Client: My target is a THAP4-like heme-binding beta-barrel domain-containing protein from Bacteroidota: MKRLQGIHKAHIPNPALNELGKLVGQWTTASTHPAVPNKVLAGKSSFEWIEGGAFLKWYLEVEEEGFPVGIGIFGSDDATGELFMLYFDERKISRKYEVSVNGNVVKWWRNVSGFSQRYSWTIKGDGNTILGKGELCEDGETWGKDLDQTFTRVK

My starting nanobody, numbered sequentially like the target, is: AVQLQASGGGFVQPGGSLRLSCAASGFTLRMYPVGWFRQAPGKEREFVSAIDDRDDSTYYADSVKGRFTISRDNSKNTVYLQMNSLRAEDTATYYCARIYPSIKLPPGNEGYYDVWGQGTQVTVSS

Predicted complex (target, then binder):
């Protein structure tokens, strides 16, 4: 079956993902990370509906040699309704993150002993800016900076 | 306390061998890529070798390829650097370090490493 080229209908078959629709589009990113302490890193992200709206796909890259290009696929567990994101990147990693959406705040996190991560995306009122904060915990107690990003919507 | 301890340095004649160890405490070494750097007096620290945390892919500076072998023993929470066919130019203090979780291998950029061990001295006789 051939997909409708270049157009997605407003209808979304998976209503659990509806609130993530605020992310759809193309974004430039400005990032900071402890590994490059004196530099703001350029990059880009995009979010698009795939499989007719069944899932939301996130593409990300940071324009810095040491940072991987990655993708995330947002979905919902068909038995429990819980939101998740499956994340993959060129380091050959695969991770499953839990996801929540509360108003304009999207959170995603993963609790793994010795290597827990948590991220939040706050969508600003005009829908054209996302403030992202990422943290890492190694000891079960102390959360340190990971990747912070500001997303700016491309016209 | 998250720490790395490099050891196994010493005096050796040209053509000889040494094995360096990098033991981790306070964290699980398998969760992080690890690299070795070296610094001779009056010179900048330079990349030597690294090993990936995913599939144990290995990386080497051109100056050591074929002579050095990096390996990992997760049961001992330790990374090793086997140094064979040593030359006078290999004389340096050797440091091991782990890479920040978000960084892909293989960066020779020492800024991508967040925890550094104290160095161990390797001296190839002059």
């Amino acid at each position: 079956m051939k997909r409708l080229q270049g157009i997605h209908k407003a209808h979304i078959p998976n209503p659990a993902l509806n609130e993530l629709g605020k992310l759809v589009g193309q974004w430039t990113t400005a990032s900071t990370h402890p590994a490059v302490p004196n530099k703001v890193l350029a990059g880009k992200s995009s979010f698009e509906w795939i499989e007719g709206g069944a899932f939301l796909k996130w593409y990300l890259e940071v324009e810095e040699e040491g940072f991987p290009v990655g993708i995330g696929i947002f979905g919902s567990d068909d038995a429990t309704g819980e939101l998740f994101m499956l994340y993959f990147d060129e380091r050959k990693i695969s991770r499953k993150y839990e996801v929540s959406v509360n108003g304009n705040v999207v959170k995603w996190w993963r609790n793994v002993s010795g290597f827990s991560q948590r991220y939040s995306w706050t969508i600003k009122g005009d829908g054209n800016t996302i403030l992202g904060k990422g943290e890492l915990c190694e000891d079960g107690e102390t959360w340190g900076k990971d990747l912070d990003q500001t997303f700016t919507r491309v016209k | 306390a998250v720490q790395l301890q490099a050891s196994g340095g010493g005096f050796v004649q040209p053509g000889g061998s040494l094995r360096l160890s990098c033991a981790a405490s306070g964290f699980t070494l398998r969760m992080y890529p690890v690299g070795w750097f070296r610094q001779a007096p009056g010179k900048e620290r330079e990349f030597v070798s690294a090993i990936d945390d995913r599939d144990d892919s290995t990386y080497y500076a051109d100056s050591v390829k074929g002579r050095f072998t990096i390996s990992r023993d997760n049961s001992k929470n330790t990374v090793y650097l086997q140094m064979n066919s040593l030359r006078a130019e290999d004389t340096a203090t050797y440091y091991c370090a782990r890479i920040y979780p978000s960084i892909k291998l293989p960066p020779g950029n020492e800024g991508y490493y967040d925890v550094w061990g104290q160095g161990t001295q390797v001296t190839v006789s002059s």

Where do they meet?

Consultant: Mostly on target loops, around H33 to V36, E64 to P68, E90 and R91, V112 to F115, and E138. The strands contribute K92, I93, L136 and D146. The nanobody's CDR3 covers much of this site, with CDR1 at target F115 and CDR2 by target K92 and I93. All structures and outcomes here are computed predictions, unverified by measurement.

Client: For the first step, which way does binding move with K104D in the binder?

Consultant: Predicted binding deteriorates sharply. K104, in CDR3, forms a salt bridge with target E90, shares a backbone hydrogen bond with G66, and lies against P68 and R91. The variant has no reliable pose, but an acid beside E90 would plausibly turn attraction into repulsion. The start remains the working design.

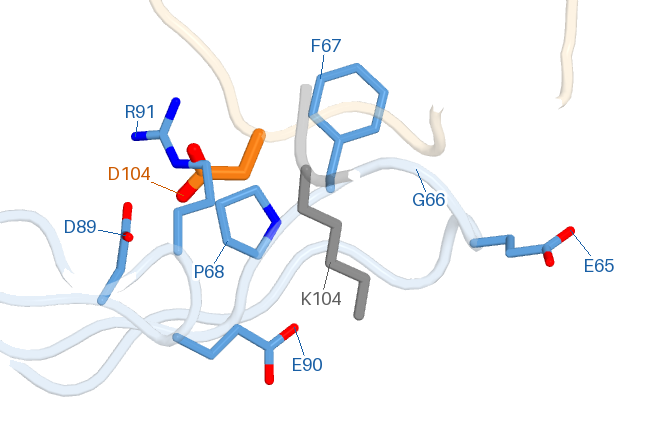
K104D laid onto the earlier pose near target G66, E90 and R91, with the old side chain gray, the new one orange and target residues blue. Dashes in these pictures mark polar contacts in a single prediction; only those that persist from model to model count as bonds in the text.

Client: Quick check on K104M: gain, loss, or wash?

Consultant: A large predicted loss. This variant cannot be placed with confidence either. Methionine is long and flexible but uncharged, which suggests that reach alone cannot replace lysine's pairing with target E90.

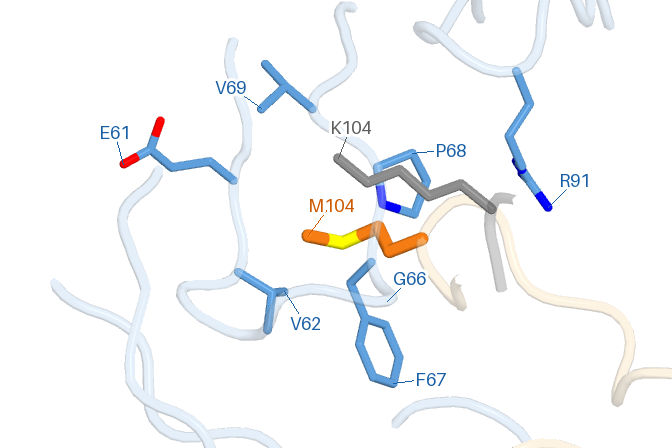
K104M laid onto the earlier pose, near target G66, F67, P68 and R91.

Client: So if I introduce Y32K+R54M+R98Q, does binding go down?

Consultant: Yes, it is predicted to drop. In the working design, binder Y32 rests on target F115 and hydrogen-bonds to E138, binder R98 forms a salt bridge with that same glutamate, and binder R54 touches target I93. The new pose is uncertain. Disturbing both partners of E138 may be the cost, but no substitution can be singled out.

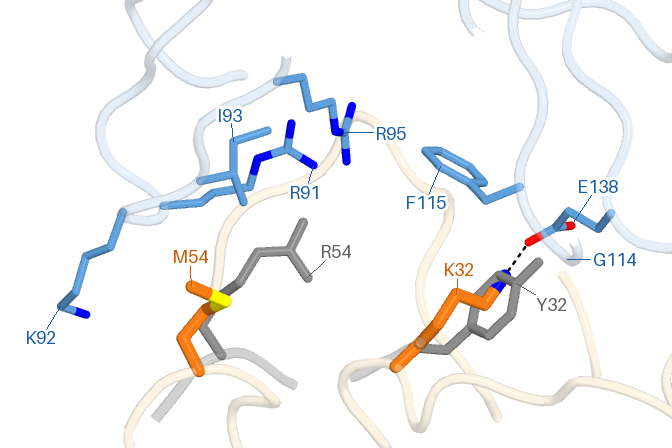
Y32K and R54M, with target I93, R95, F115 and E138.

Client: What direction does K104Y take?

Consultant: Steeply downward, in the prediction. There is no dependable pose to inspect, but an aromatic ring offers target E90 no positive charge. The working design is still the start.

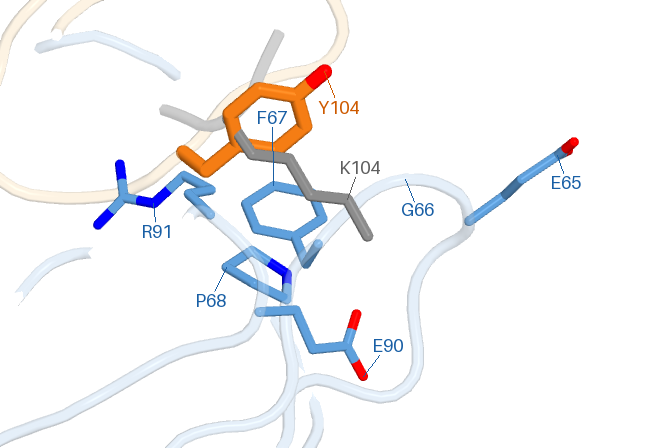
K104Y, with target G66, P68, E90 and R91.

Client: Is M31F a gain, a loss, or a wash?

Consultant: A predicted gain. In CDR1, methionine touches only target F115, while phenylalanine also reaches V112 and G114. The broad, nonpolar ring probably covers this loop better. Although binder S102 stops resting against target H33, M31F joins the working design.

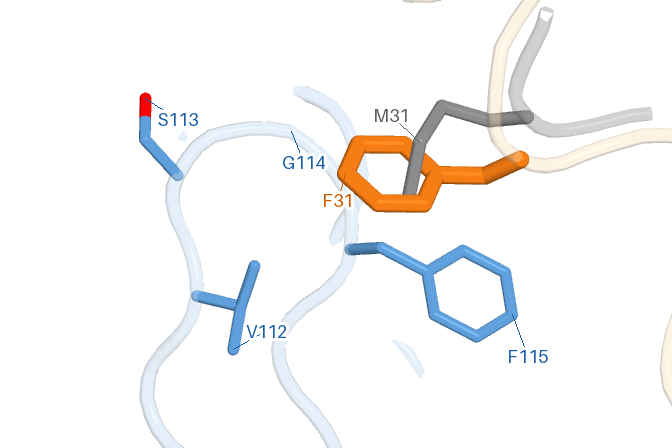
M31F, with target V112, G114 and F115.

Client: If I now add P101G, does binding fall?

Consultant: Yes, modelled binding falls. In the working design, this CDR3 proline sits against target F115 and L136, and its backbone hydrogen-bonds to H33. Glycine loses that packing and bonds to target R91 instead, while binder Y100 gains a bond to the backbone of target K145. Lost nonpolar contact and a looser loop are likely reasons, and proline stays.

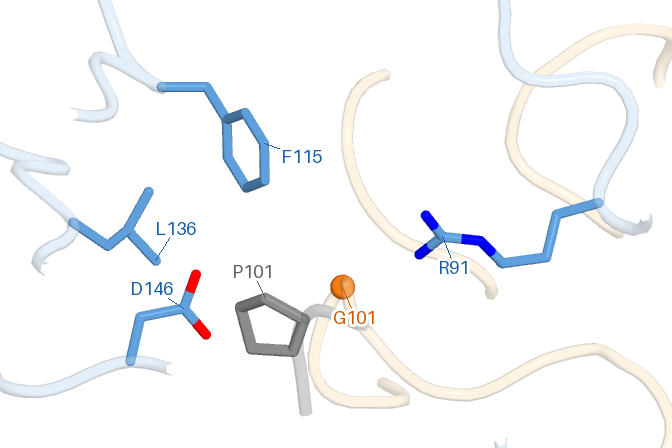
P101G, with target R91, F115 and L136.

Client: How does binding shift with K104L?

Consultant: It is predicted to deteriorate greatly. Leucine lies against target F67 and P68, but the E90 salt bridge and G66 backbone bond disappear. Binder Y100, P101 and I103 also lose contact with target P34, L136 and A35, respectively. New contacts elsewhere in CDR3 apparently cannot compensate, so lysine stays.

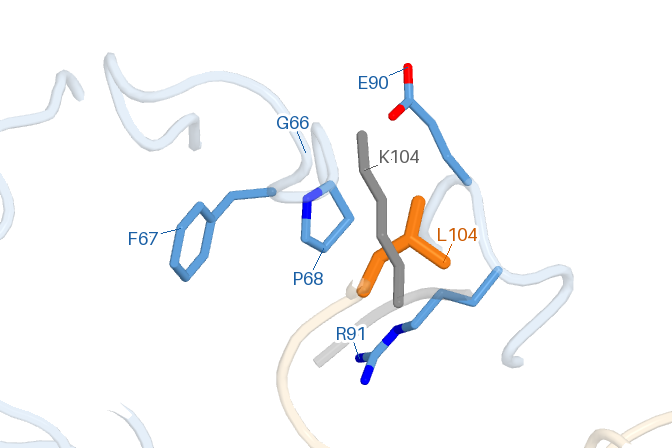
K104L, with target F67, P68 and E90.

Client: And R98H: gain, loss, or wash?

Consultant: A large computed loss. Arginine, at the base of CDR3, forms a salt bridge with target E138, which the shorter, mostly neutral histidine only grazes. Binder D114 also ends up near that glutamate, so repulsion may add to the damage. Arginine is retained.

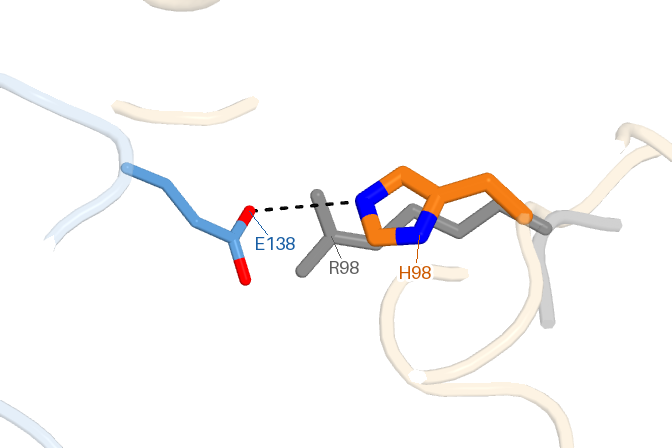
R98H, with target E138.

Client: Would P101W+S102Y+Y112N lower binding?

Consultant: Yes, a drop is expected. Tryptophan engages target H33 but gives up proline's F115 and L136 contacts. Tyrosine at 102 loses serine's hydrogen bond to target D146 and only skims the surface. Binder Y112 bonds to target E64 and leans on G66, whereas the shorter asparagine finds no lasting partner. The blame cannot be divided, and none is kept.

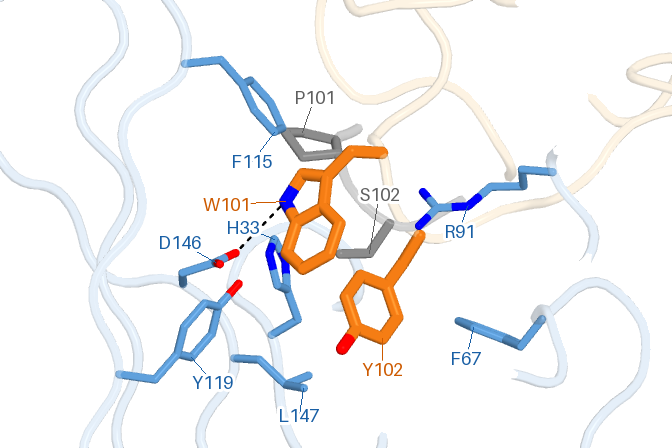
P101W and S102Y, with target H33, F67, F115 and D146.

Client: For Y32N+R54V+P101V, which way does binding go?

Consultant: Far downward, as modelled. Asparagine loses tyrosine's hold on target F115 and E138. Valine at 54 adds target K92 to the I93 contact, while valine at 101 keeps target F115 but loses L136 and the H33 bond. Binder Y112 also loses its bond to target E64. Several losses could contribute, and the set is dropped.

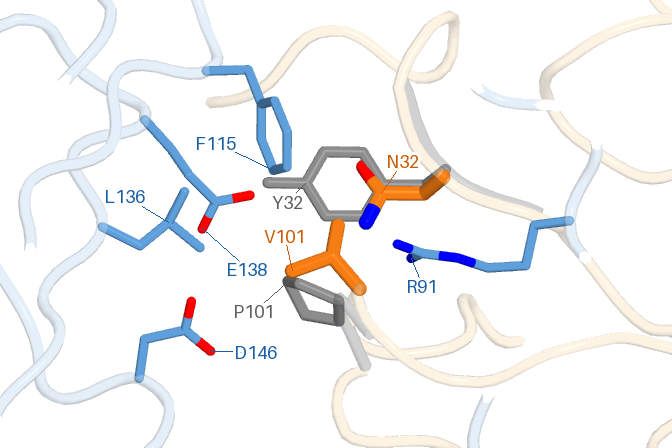
P101V and Y32N, with target F115, L136 and E138.

Client: Quick check on P106I: gain, loss, or wash?

Consultant: A computed gain. Proline at this CDR3 position makes no persistent contact, while isoleucine settles against target E65, probably along its nonpolar stem. Binder K104 adds a hydrogen bond to the backbone of E65, and binder Y112 now rests against target E64. The working design becomes M31F+P106I.

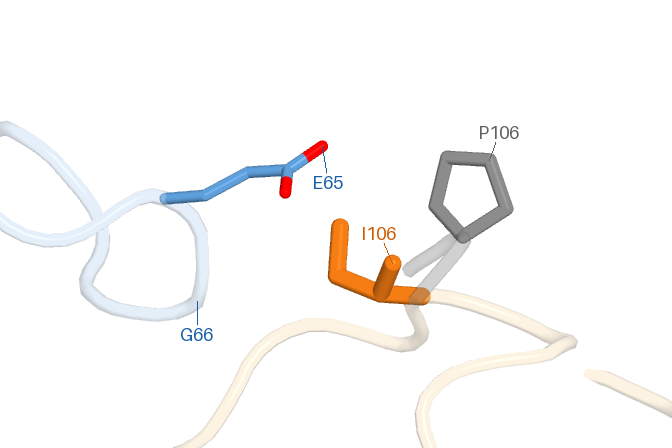
P106I, with target E65 and G66.

Client: So if I introduce S102G, does binding go down?

Consultant: No, it is predicted to hold about steady. Serine's hydrogen bond to target D146 goes, and glycine merely brushes G66, P68 and R91. That bond seems dispensable, perhaps because water serves the aspartate as well. The working design is unchanged.

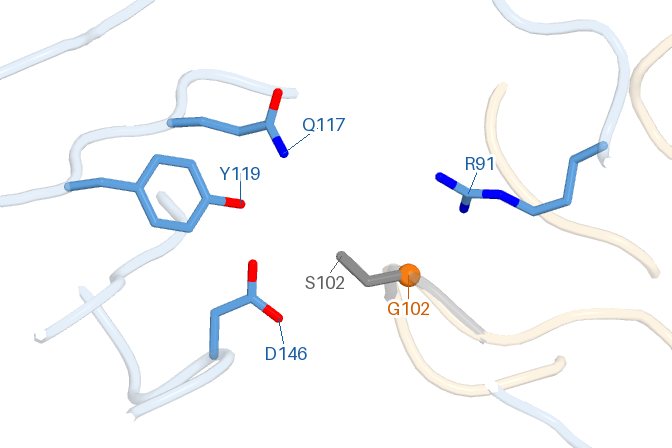
S102G, with target R91 and D146.

Client: What is the direction for P101G+K104Y+I106V?

Consultant: Predicted binding deteriorates. Glycine loses the bond to target H33 and most of proline's packing, while valine still touches target E65. Tyrosine keeps the backbone bond with target G66, reaches D89 and bonds to the backbone of V69, but forms no salt bridge with E90. The result fits the earlier separate losses from P101G and K104Y, though this step isolates neither. Nothing carries forward.

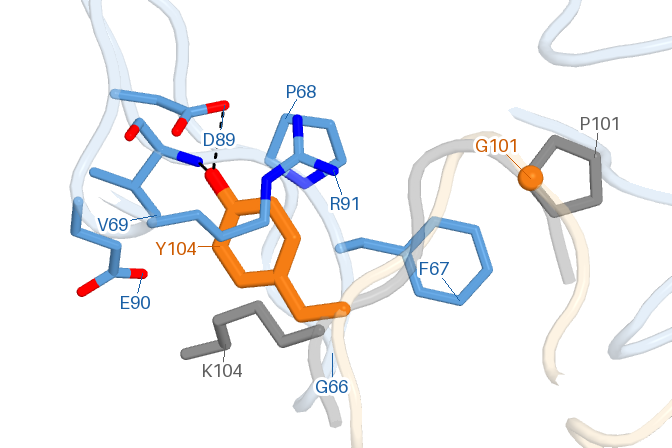
K104Y and P101G, with target G66, V69, D89 and E90.

Client: Is R54V+S102G+I103V a gain, a loss, or a wash?

Consultant: A predicted gain. In CDR2, position 54 moves its contact from target I93 to K92. Glycine again gives up the bond to target D146, and valine at 103 keeps target G66 and F67 while losing H33 and A35. These contacts do not explain the improvement. Removing a positive charge near target K92 and R95 might help, but R54V is never tested alone and also appears in an earlier losing set. All three join the working design.

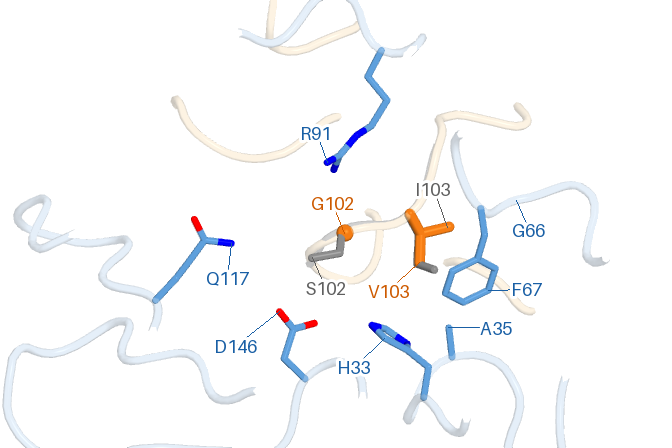
I103V and S102G, with target A35, G66, F67 and D146.

Client: Does binding drop if I add P101S?

Consultant: No, modelled binding stays about level. Serine loses target L136 but preserves the F115 contact and the backbone bond to H33. Glycine, tryptophan and valine each fail to keep that pair, so it may matter more than the proline ring itself. The working design keeps proline.

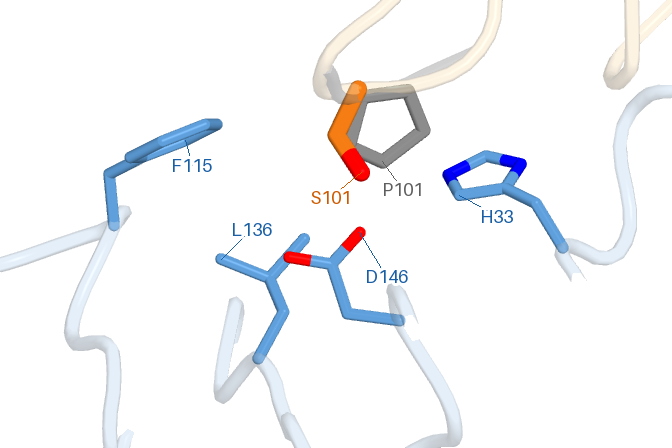
P101S, with target H33, F115 and L136.

Client: Which design comes out best overall?

Consultant: M31F+R54V+S102G+I103V+P106I, which has a confidently modelled interface and is predicted to bind far better than the start. Its sequence is: AVQLQASGGGFVQPGGSLRLSCAASGFTLRFYPVGWFRQAPGKEREFVSAIDDVDDSTYYADSVKGRFTISRDNSKNTVYLQMNSLRAEDTATYYCARIYPGVKLIPGNEGYYDVWGQGTQVTVSS

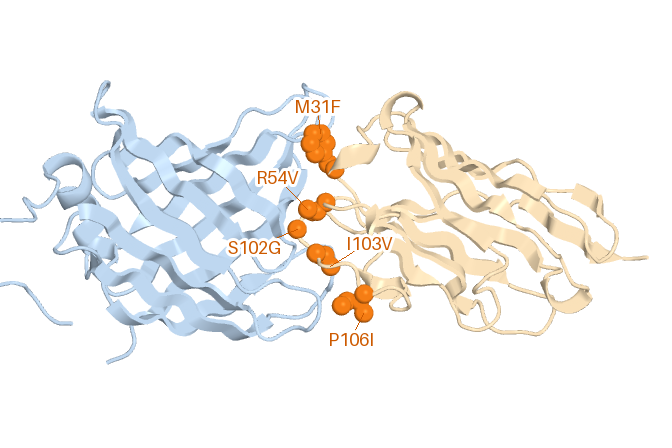
The final complex, with the target pale blue, the binder pale orange and side chains that differ from the start as orange spheres.

Client: What does this target want from a binder?

Consultant: The predictions most clearly favor two positive anchors: binder K104 facing target E90, and binder R98 facing target E138. They also favor an aromatic ring at binder 31 over the target's V112 to F115 loop, and isoleucine at binder 106 against target E65. Binder 101 suits proline or serine.

Binder Y32 and Y112 combine packing with hydrogen bonds to target glutamates, though their value is inferred only from combined substitutions. Binder D55 pairs with target K92, and binder Y100 covers target H33 to A35, but neither is varied. Smaller residues at binder 54, 102 and 103 are favored as a group.

The predictions argue against acidic or neutral replacements at 104, histidine at 98 and glycine at 101. Extra nonpolar contact appears to pay when both charged anchors stay in place.